# Reshaping a nanobody against Entamoeba TCTP

A methionine sits among lysines on a helical face of the TCTP domain-containing protein from Entamoeba. That face is the target for the nanobody below.

Target sequence: MIVFADIFTDDEMFSDSFNPTVEGCMYVVKAKFVVKKEEDFGIACNADEDAEEGAAGEAGEANVEKVIDVVDNAHLVEQAFTKTEYMAHIKGYMKKMADYLQQNHPEKLDQFKVDATAFVKKVIGAFKDCSFYSGESCDTDNGMVAVAMYHDGVNPTFYFFKDGLKENKY

Starting nanobody: QVQLVESGGGLVQSGDSLRLSCTASGRSISDFIMGWYRQAPGKRRELVADILFGILTSYADSVKGRFTISRDNTKDTVYLQMNSLKPEDTAVYYCNADDFGTDEEYWGKGTQVTVSS

A model of the two together, with the target as the first chain:
Amino acid sequence: MIVFADIFTDDEMFSDSFNPTVEGCMYVVKAKFVVKKEEDFGIACNADEDAEEGAAGEAGEANVEKVIDVVDNAHLVEQAFTKTEYMAHIKGYMKKMADYLQQNHPEKLDQFKVDATAFVKKVIGAFKDCSFYSGESCDTDNGMVAVAMYHDGVNPTFYFFKDGLKENKY
Amino acid sequence: QVQLVESGGGLVQSGDSLRLSCTASGRSISDFIMGWYRQAPGKRRELVADILFGILTSYADSVKGRFTISRDNTKDTVYLQMNSLKPEDTAVYYCNADDFGTDEEYWGKGTQVTVSS
């Protein structure tokens, strides 16, 4: 199993069990909503004790929590950005990435600049349709912010900067 | 509220170099994607190069390796260094500033570049 961790914060962002693909400078993860493991349905349902007998299905489903699989697995944290706040973040992150690549993988820098420009312009152009997620540490000053987009209107597709991740093998 | 002024165009021969400048006033260029577009007679305006945050650059395939976009934040100026010019590069070159925060675009009036064979 390979875990992809942020090179700057060490936050685990996703694992290869999510079958990432590559588009430009991005790993792409097609996420889905899943039923969270047994919560205290009894707490929510106990209050009514089936006084009206409608417990089957509806009460249980009303108390079922749905979460995004990659978010729940890596403990990703949704960030509420204005466009201005995202611009400030991504400006700093792109500078950190360019400096890192210049020092460690200079052969990748030119292609990264091209691909990252295209991706950032796409996010900005569709900003209100995007959701943003940090790693568990919530260190958006230093770490990557993943972008989620709903291409099919049902399940989000997550985008992670490939060159900002390191592989931890288990 | 943002004014863009291009300069540096002219008549040159094939193989020559030119450097275009675009100076912004009103706001810092750090708030924009800055870009160069060109329009030849009878053709649509096309992206030549752009630069985001002073570090993220892209280029049209027809100019890769010959043109370089750069900027100087202290002068609020973006540059297009054009090397190995070809007659096909003949066009009016426009500076563009794309404001992410407001979805507004600003355009310069353009500067003519003519490359003779």
């Amino acid at each position: 199993m390979i875990v992809f961790a942020d090179i700057f914060t060490d936050d685990e962002m996703f694992s290869d069990s999510f079958n990432p693909t590559v588009e430009g400078c991005m790993y792409v993860v097609k996420a889905k909503f899943v039923v969270k493991k047994e919560e205290d349905f009894g707490i929510a349902c106990n209050a009514d004790e089936d006084a009206e007998e409608g417990a089957a299905g509806e009460a249980g489903e009303a108390n079922v929590e749905k979460v995004i699989d990659v978010v729940d697995n890596a403990h990703l944290v949704e960030q509420a950005f204005t466009k201005t706040e995202y611009m400030a973040h991504i400006k700093g992150y792109m500078k950190k990435m360019a400096d890192y690549l210049q020092q460690n993988h200079p052969e990748k820098l030119d292609q990264f600049k091209v691909d990252a420009t295209a991706f950032v312009k796409k996010v900005i152009g569709a900003f209100k349709d995007c959701s943003f997620y940090s790693g568990e540490s919530c260190d958006t000053d230093n770490g990557m912010v993943a972008v989620a987009m709903y291409h099919d209107g049902v399940n989000p597709t997550f985008y992670f900067f490939k060159d900002g991740l390191k592989e931890n093998k288990y | 509220q943002v004014q863009l002024v291009e300069s540096g165009g002219g008549l040159v021969q094939s193989g020559d170099s030119l450097r275009l400048s675009c100076t912004a006033s009103g706001r810092s260029i750090s708030d924009f994607i800055m870009g160069w577009y060109r329009q030849a007679p009878g053709k649509r305006r096309e992206l030549v190069a752009d630069i985001l945050f002073g570090i993220l650059t892209s280029y049209a395939d027809s100019v890769k390796g010959r043109f370089t976009i750069s900027r100087d934040n202290t002068k609020d100026t973006v540059y297009l260094q054009m090397n190995s010019l070809k007659p096909e590069d003949t066009a009016v070159y426009y500076c563009n500033a794309d404001d992410f925060g407001t979805d507004e675009e600003y355009w310069g009036k353009g500067t003519q570049v003519t490359v003779s064979s």

All structures and outcomes here come from computation, and none from laboratory measurement. Each candidate is built from and compared with the parent, the best design so far. Mutations are always in the nanobody, and the residues they touch are the target's.

## Ile33Lys and Phe53Gly

Ile33 has no steady contact, while Phe53 rests against target Met87, Ile90 and Lys91. What do lysine and glycine do here?

Prediction: The pair is expected to hurt. No reliable pose emerges, possibly because glycine leaves the ring's space empty.

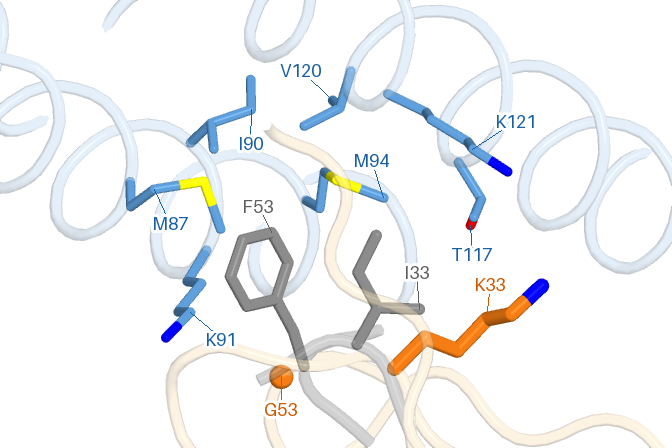
Phe53Gly and Ile33Lys near target Met87, Ile90 and Lys121, with old side chains gray, new ones orange and target residues blue. Throughout, dashed lines are the polar contacts of just the one model drawn; the text follows the consensus of the predictions, so the two can differ.

## Phe53Asp and Ile55Gln

Ile55 extends Phe53's patch to target Met94 and Lys95. Can both positions turn polar?

Prediction: Predicted affinity decreases, and the pose is uncertain. Nearby lysines may not compensate for lost nonpolar contact.

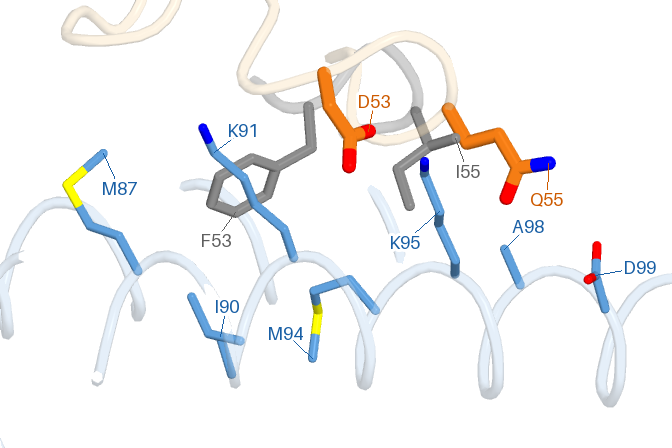
Phe53Asp and Ile55Gln beside target Lys91, Met94 and Lys95.

## Phe53Glu and Phe100Thr

Both phenylalanines touch target Met87. What happens without their rings?

Prediction: This candidate underperforms in silico and cannot be placed reliably. Methionine probably prefers greasier neighbors.

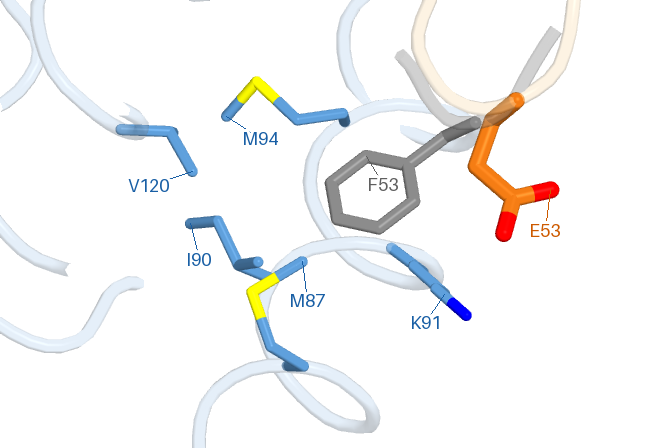
Phe53Glu with target Met87, Ile90 and Lys91.

## Leu52Phe and Thr57Ile

Leu52 meets target Val120, and Thr57 makes a backbone hydrogen bond to Thr117. How does extra nonpolar bulk fare?

Prediction: A weaker binder is expected. With no dependable pose, crowding is only a guess.

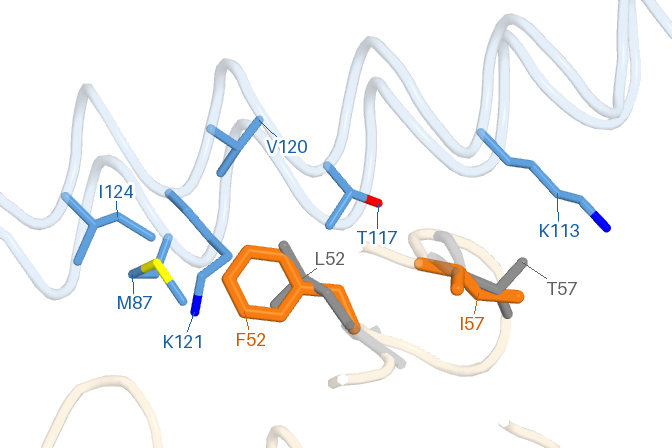
Leu52Phe and Thr57Ile near target Thr117 and Val120.

## Leu52Phe, Phe53Lys and Phe100Tyr

Together, the original residues cover target Met87, Ile90, Lys91 and Val120. What if all three change?

Prediction: Predicted affinity falls, with no convincing pose. The new lysine may sit poorly beside target Lys91.

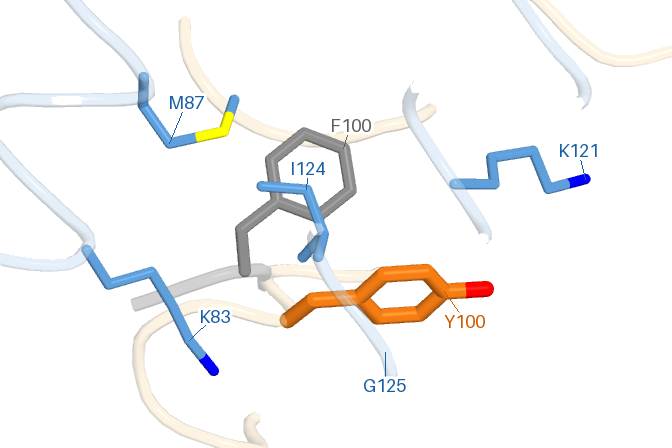
Phe100Tyr, overlaid on the parent's pose, near target Lys83 and Met87.

## Phe53Glu and Ile55Tyr

Phe53 contacts target Met87, Ile90 and Lys91, and Ile55 contacts Met94 and Lys95. Can a ring at 55 replace the one at 53?

Prediction: The swap is expected to reduce affinity. The pose is unresolved, and the ring's location may matter.

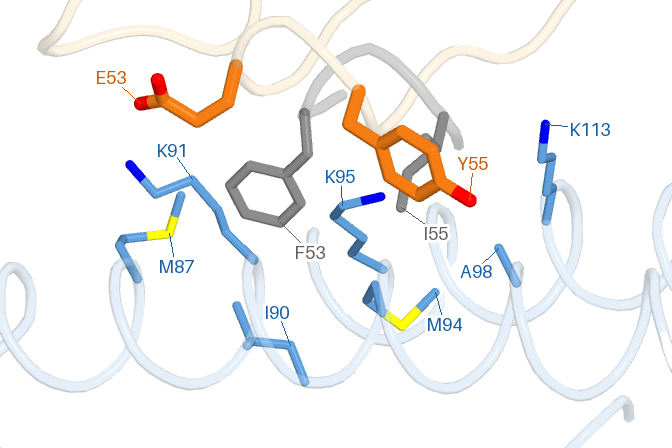
Ile55Tyr and Phe53Glu alongside target Met87, Met94 and Lys95.

## Phe100Ile and Gly101Met

In the CDR3 loop, Phe100 touches target Met87 and Gly101 has no steady partner. How do two aliphatic side chains compare?

Prediction: Predicted affinity increases, making this the parent. Ile100 contacts Met87 and Ile124 and forms a backbone hydrogen bond to Lys83, while Met101 reaches Lys83 and Thr84. Broader coverage seems to outweigh the loss of nanobody Asp103's salt bridge to Lys83.

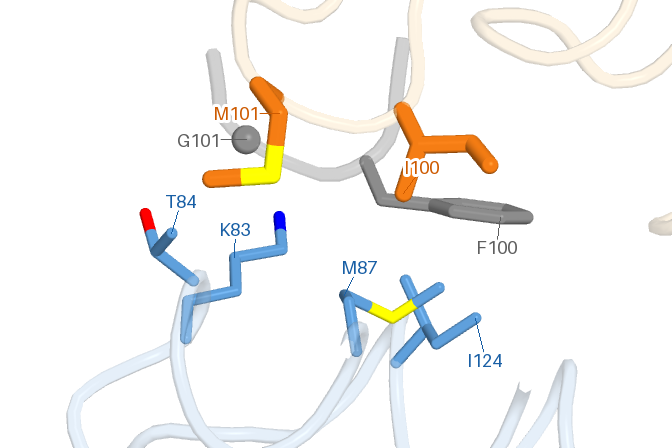
Phe100Ile and Gly101Met with target Lys83, Thr84, Met87 and Ile124.

## Ile33Leu and Ser58Lys

Ile33 lacks a steady contact, and Ser58 only grazes target Thr117 and Lys121. What do leucine and lysine change?

Prediction: A much stronger binder is expected, and both mutations are kept. Leu33 meets Lys121 and Lys58 meets Val114. Nanobody Asp31 gains a salt bridge to Lys91, Leu52 reaches Thr117 and Phe53 reaches Met94. Meanwhile, nanobody Asp50 loses its Lys121 bridge and Leu56 leaves Thr117 and Val120. The whole interface appears to resettle.

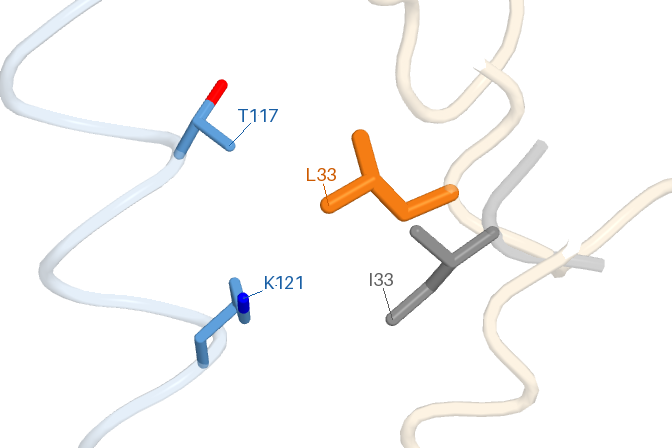
Ile33Leu beside target Thr117 and Lys121.

## Leu56Met and Thr57Ile

Leu56 lies against target Met94, Lys113 and Ala116, while Thr57 now brushes Lys113 and Val114. Do methionine and isoleucine fit?

Prediction: Predicted affinity decreases sharply. Met56 touches Met94, Phe112 and Lys113, and Ile57 skims Lys113. Nanobody Ile55 gains contacts, but Leu52 and Phe53 both lose target Val120, suggesting a costly shift of the CDR2 loop.

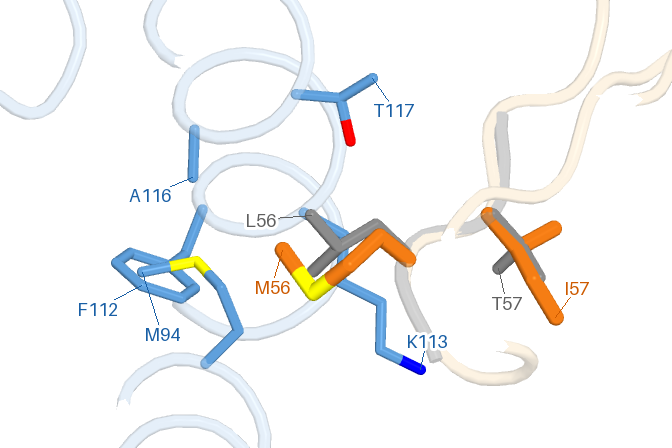
Leu56Met and Thr57Ile near target Met94, Phe112 and Lys113.

## Leu33Tyr, Leu56Lys and Met101Trp

Leu33 touches target Lys121, Leu56 the Met94 patch, and Met101 Lys83 and Met87. What comes of two rings and a charge?

Prediction: The trio is expected to hurt badly. No trustworthy pose forms, perhaps because of bulk or a charge on nonpolar surface.

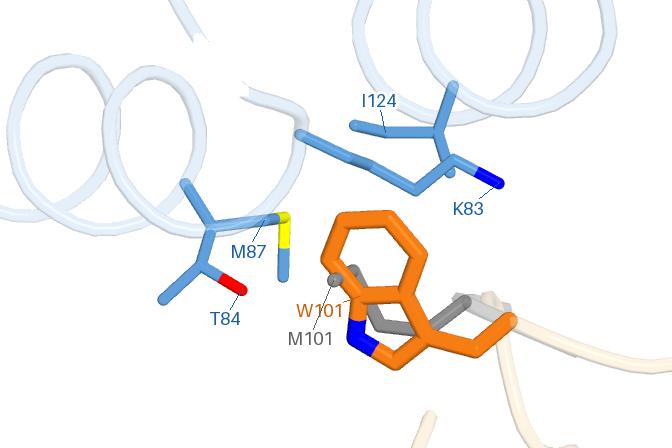
Met101Trp, overlaid on the parent's pose, near target Lys83, Thr84 and Met87.

## Leu52Phe and Ile100Leu

Leu52 contacts target Thr117 and Val120, and Ile100 contacts Met87 and Lys121. Does shape matter if both stay hydrophobic?

Prediction: This candidate greatly underperforms in silico. Phe52 adds Met87, but Leu100 loses it. Nanobody Phe53 also loses Val120, and Asp98 its salt bridge to Lys121. The new shapes may displace their neighbors.

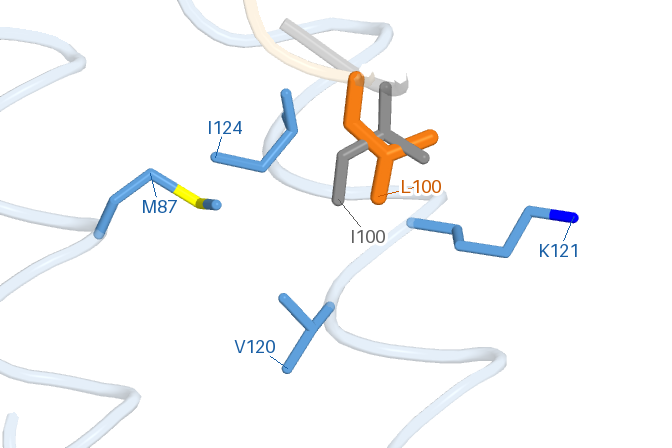
Ile100Leu with target Met87, Val120 and Lys121.

## Ile29Thr and Asp98Tyr

Ile29 has no steady contact, and Asp98 forms a salt bridge with target Lys121. What follows from replacing both?

Prediction: The pair is expected to enhance affinity and carries forward. Thr29 still has no steady partner, Tyr98 only grazes Lys121, and nanobody Ile100 loses that lysine. These contacts do not explain the gain.

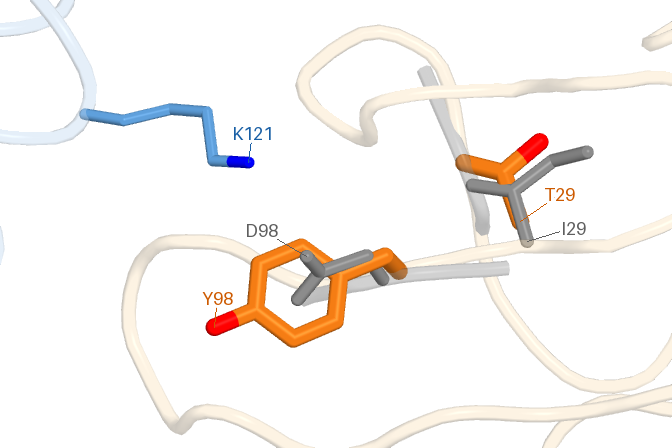
Asp98Tyr and Ile29Thr, shown with target Lys121.

## Asp31Leu, Leu52Arg and Phe53Asn

Asp31 touches target Met87 and pairs with Lys91, while Leu52 and Phe53 share Val120. Can the acid turn nonpolar and the other two polar?

Prediction: A far weaker binder is expected, with no reliable pose. Giving up both a salt bridge and hydrophobic packing is a plausible cause.

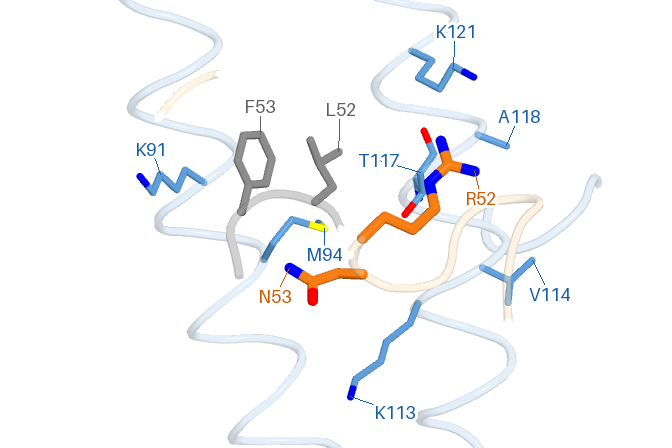
Phe53Asn and Leu52Arg, overlaid on the parent's pose, near target Lys91, Met94 and Thr117.

## Asp31Met, Lys58Tyr and Ile100Val

Asp31 bridges to target Lys91, Lys58 touches Val114, and Ile100 spans Met87 and Ile124. How do their replacements fare?

Prediction: Predicted affinity drops steeply. Met31 touches Met87 and Lys91 without a charge pair, Tyr58 hardly reaches Val114, and Val100 misses Ile124. Nanobody Phe53 loses Met94 and Val120. These losses probably outweigh new contacts from nanobody Asp50 and Met101.

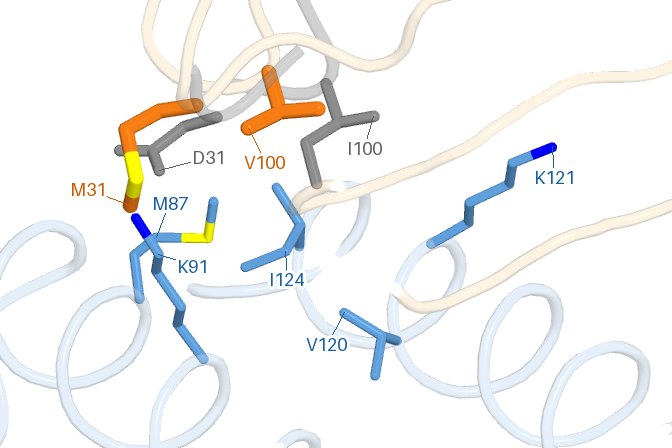
Ile100Val and Asp31Met with target Met87, Lys91 and Ile124.

## Phe53Gln and Met101Phe

Phe53 now contacts target Met87, Ile90, Lys91, Met94 and Val120, and Met101 contacts Lys83, Met87 and Ile124. What if one loop loses a ring and the other gains one?

Prediction: The trade is expected to reduce affinity greatly, and placement becomes uncertain. Glutamine likely cannot match the ring's broad nonpolar face, though Phe101 may contribute too.

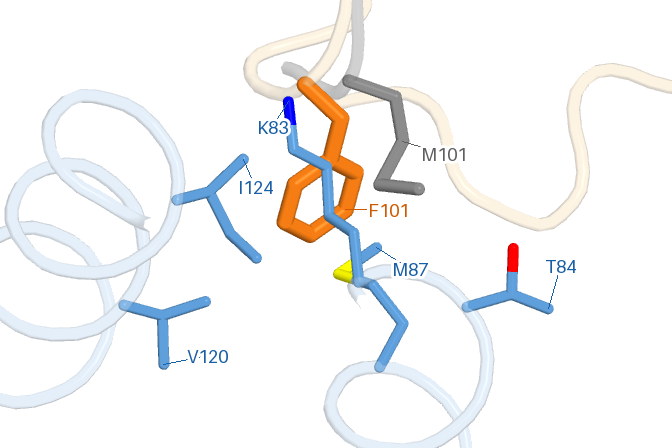
Met101Phe, overlaid on the parent's pose, near target Lys83, Met87 and Ile124.

## Ser30Ala, Tyr98Glu and Thr102Arg

Ser30 brushes target Lys91, Tyr98 brushes Lys121, and Thr102 has no steady contact. What do changes at these margins bring?

Prediction: This candidate outperforms the parent in silico and replaces it. Glu98 forms a salt bridge with Lys121, while Ala30 and Arg102 add no contacts. Nanobody Ile100 regains Lys121, and Met101 regains Thr84. The bridge may help, although an earlier candidate improves while losing one here.

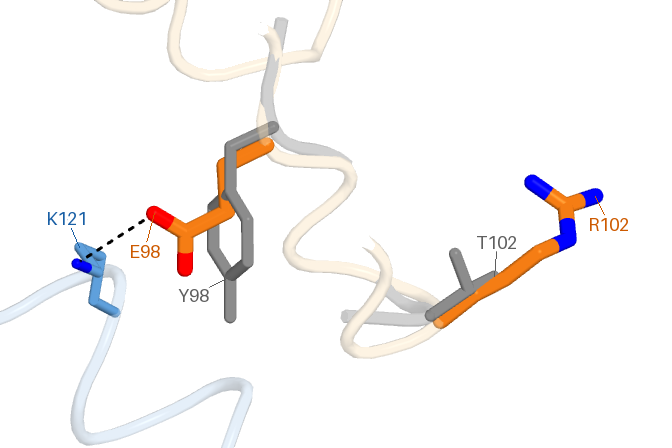
Tyr98Glu and Thr102Arg, shown with target Lys121.

## What this target wants

That last candidate is the best overall, with far higher predicted affinity than the start and a confidently modelled interface. It carries Ile29Thr, Ser30Ala, Ile33Leu, Ser58Lys, Asp98Glu, Phe100Ile, Gly101Met and Thr102Arg.

Final nanobody: QVQLVESGGGLVQSGDSLRLSCTASGRSTADFLMGWYRQAPGKRRELVADILFGILTKYADSVKGRFTISRDNTKDTVYLQMNSLKPEDTAVYYCNAEDIMRDEEYWGKGTQVTVSS

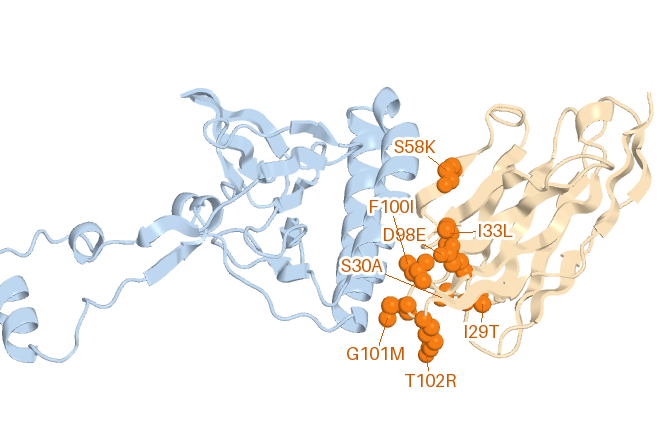
The final complex, with the target pale blue, the nanobody pale orange and mutated side chains as orange spheres.

The predictions favor a hydrophobic center, with nanobody Phe53 spanning target Met87, Ile90, Met94 and Val120, flanked by aliphatic Leu52, Ile55 and Leu56. In CDR3 they favor branched Ile100 and flexible Met101, which cover target Lys83, Met87 and Ile124. Around the rim, nanobody acids Asp31 and Glu98 pair with target Lys91 and Lys121, though an acid at 98 appears optional. Nanobody Leu33 and Lys58 add packing against Lys121 and Val114.

Because the mutations come in groups, individual roles remain inferences. Still, every candidate that replaces Phe53 with glycine or a polar residue, enlarges Leu52, or alters Asp31, Ile55 or Leu56 underperforms in silico. The predictions favor leaving those residues intact and adding contacts around them.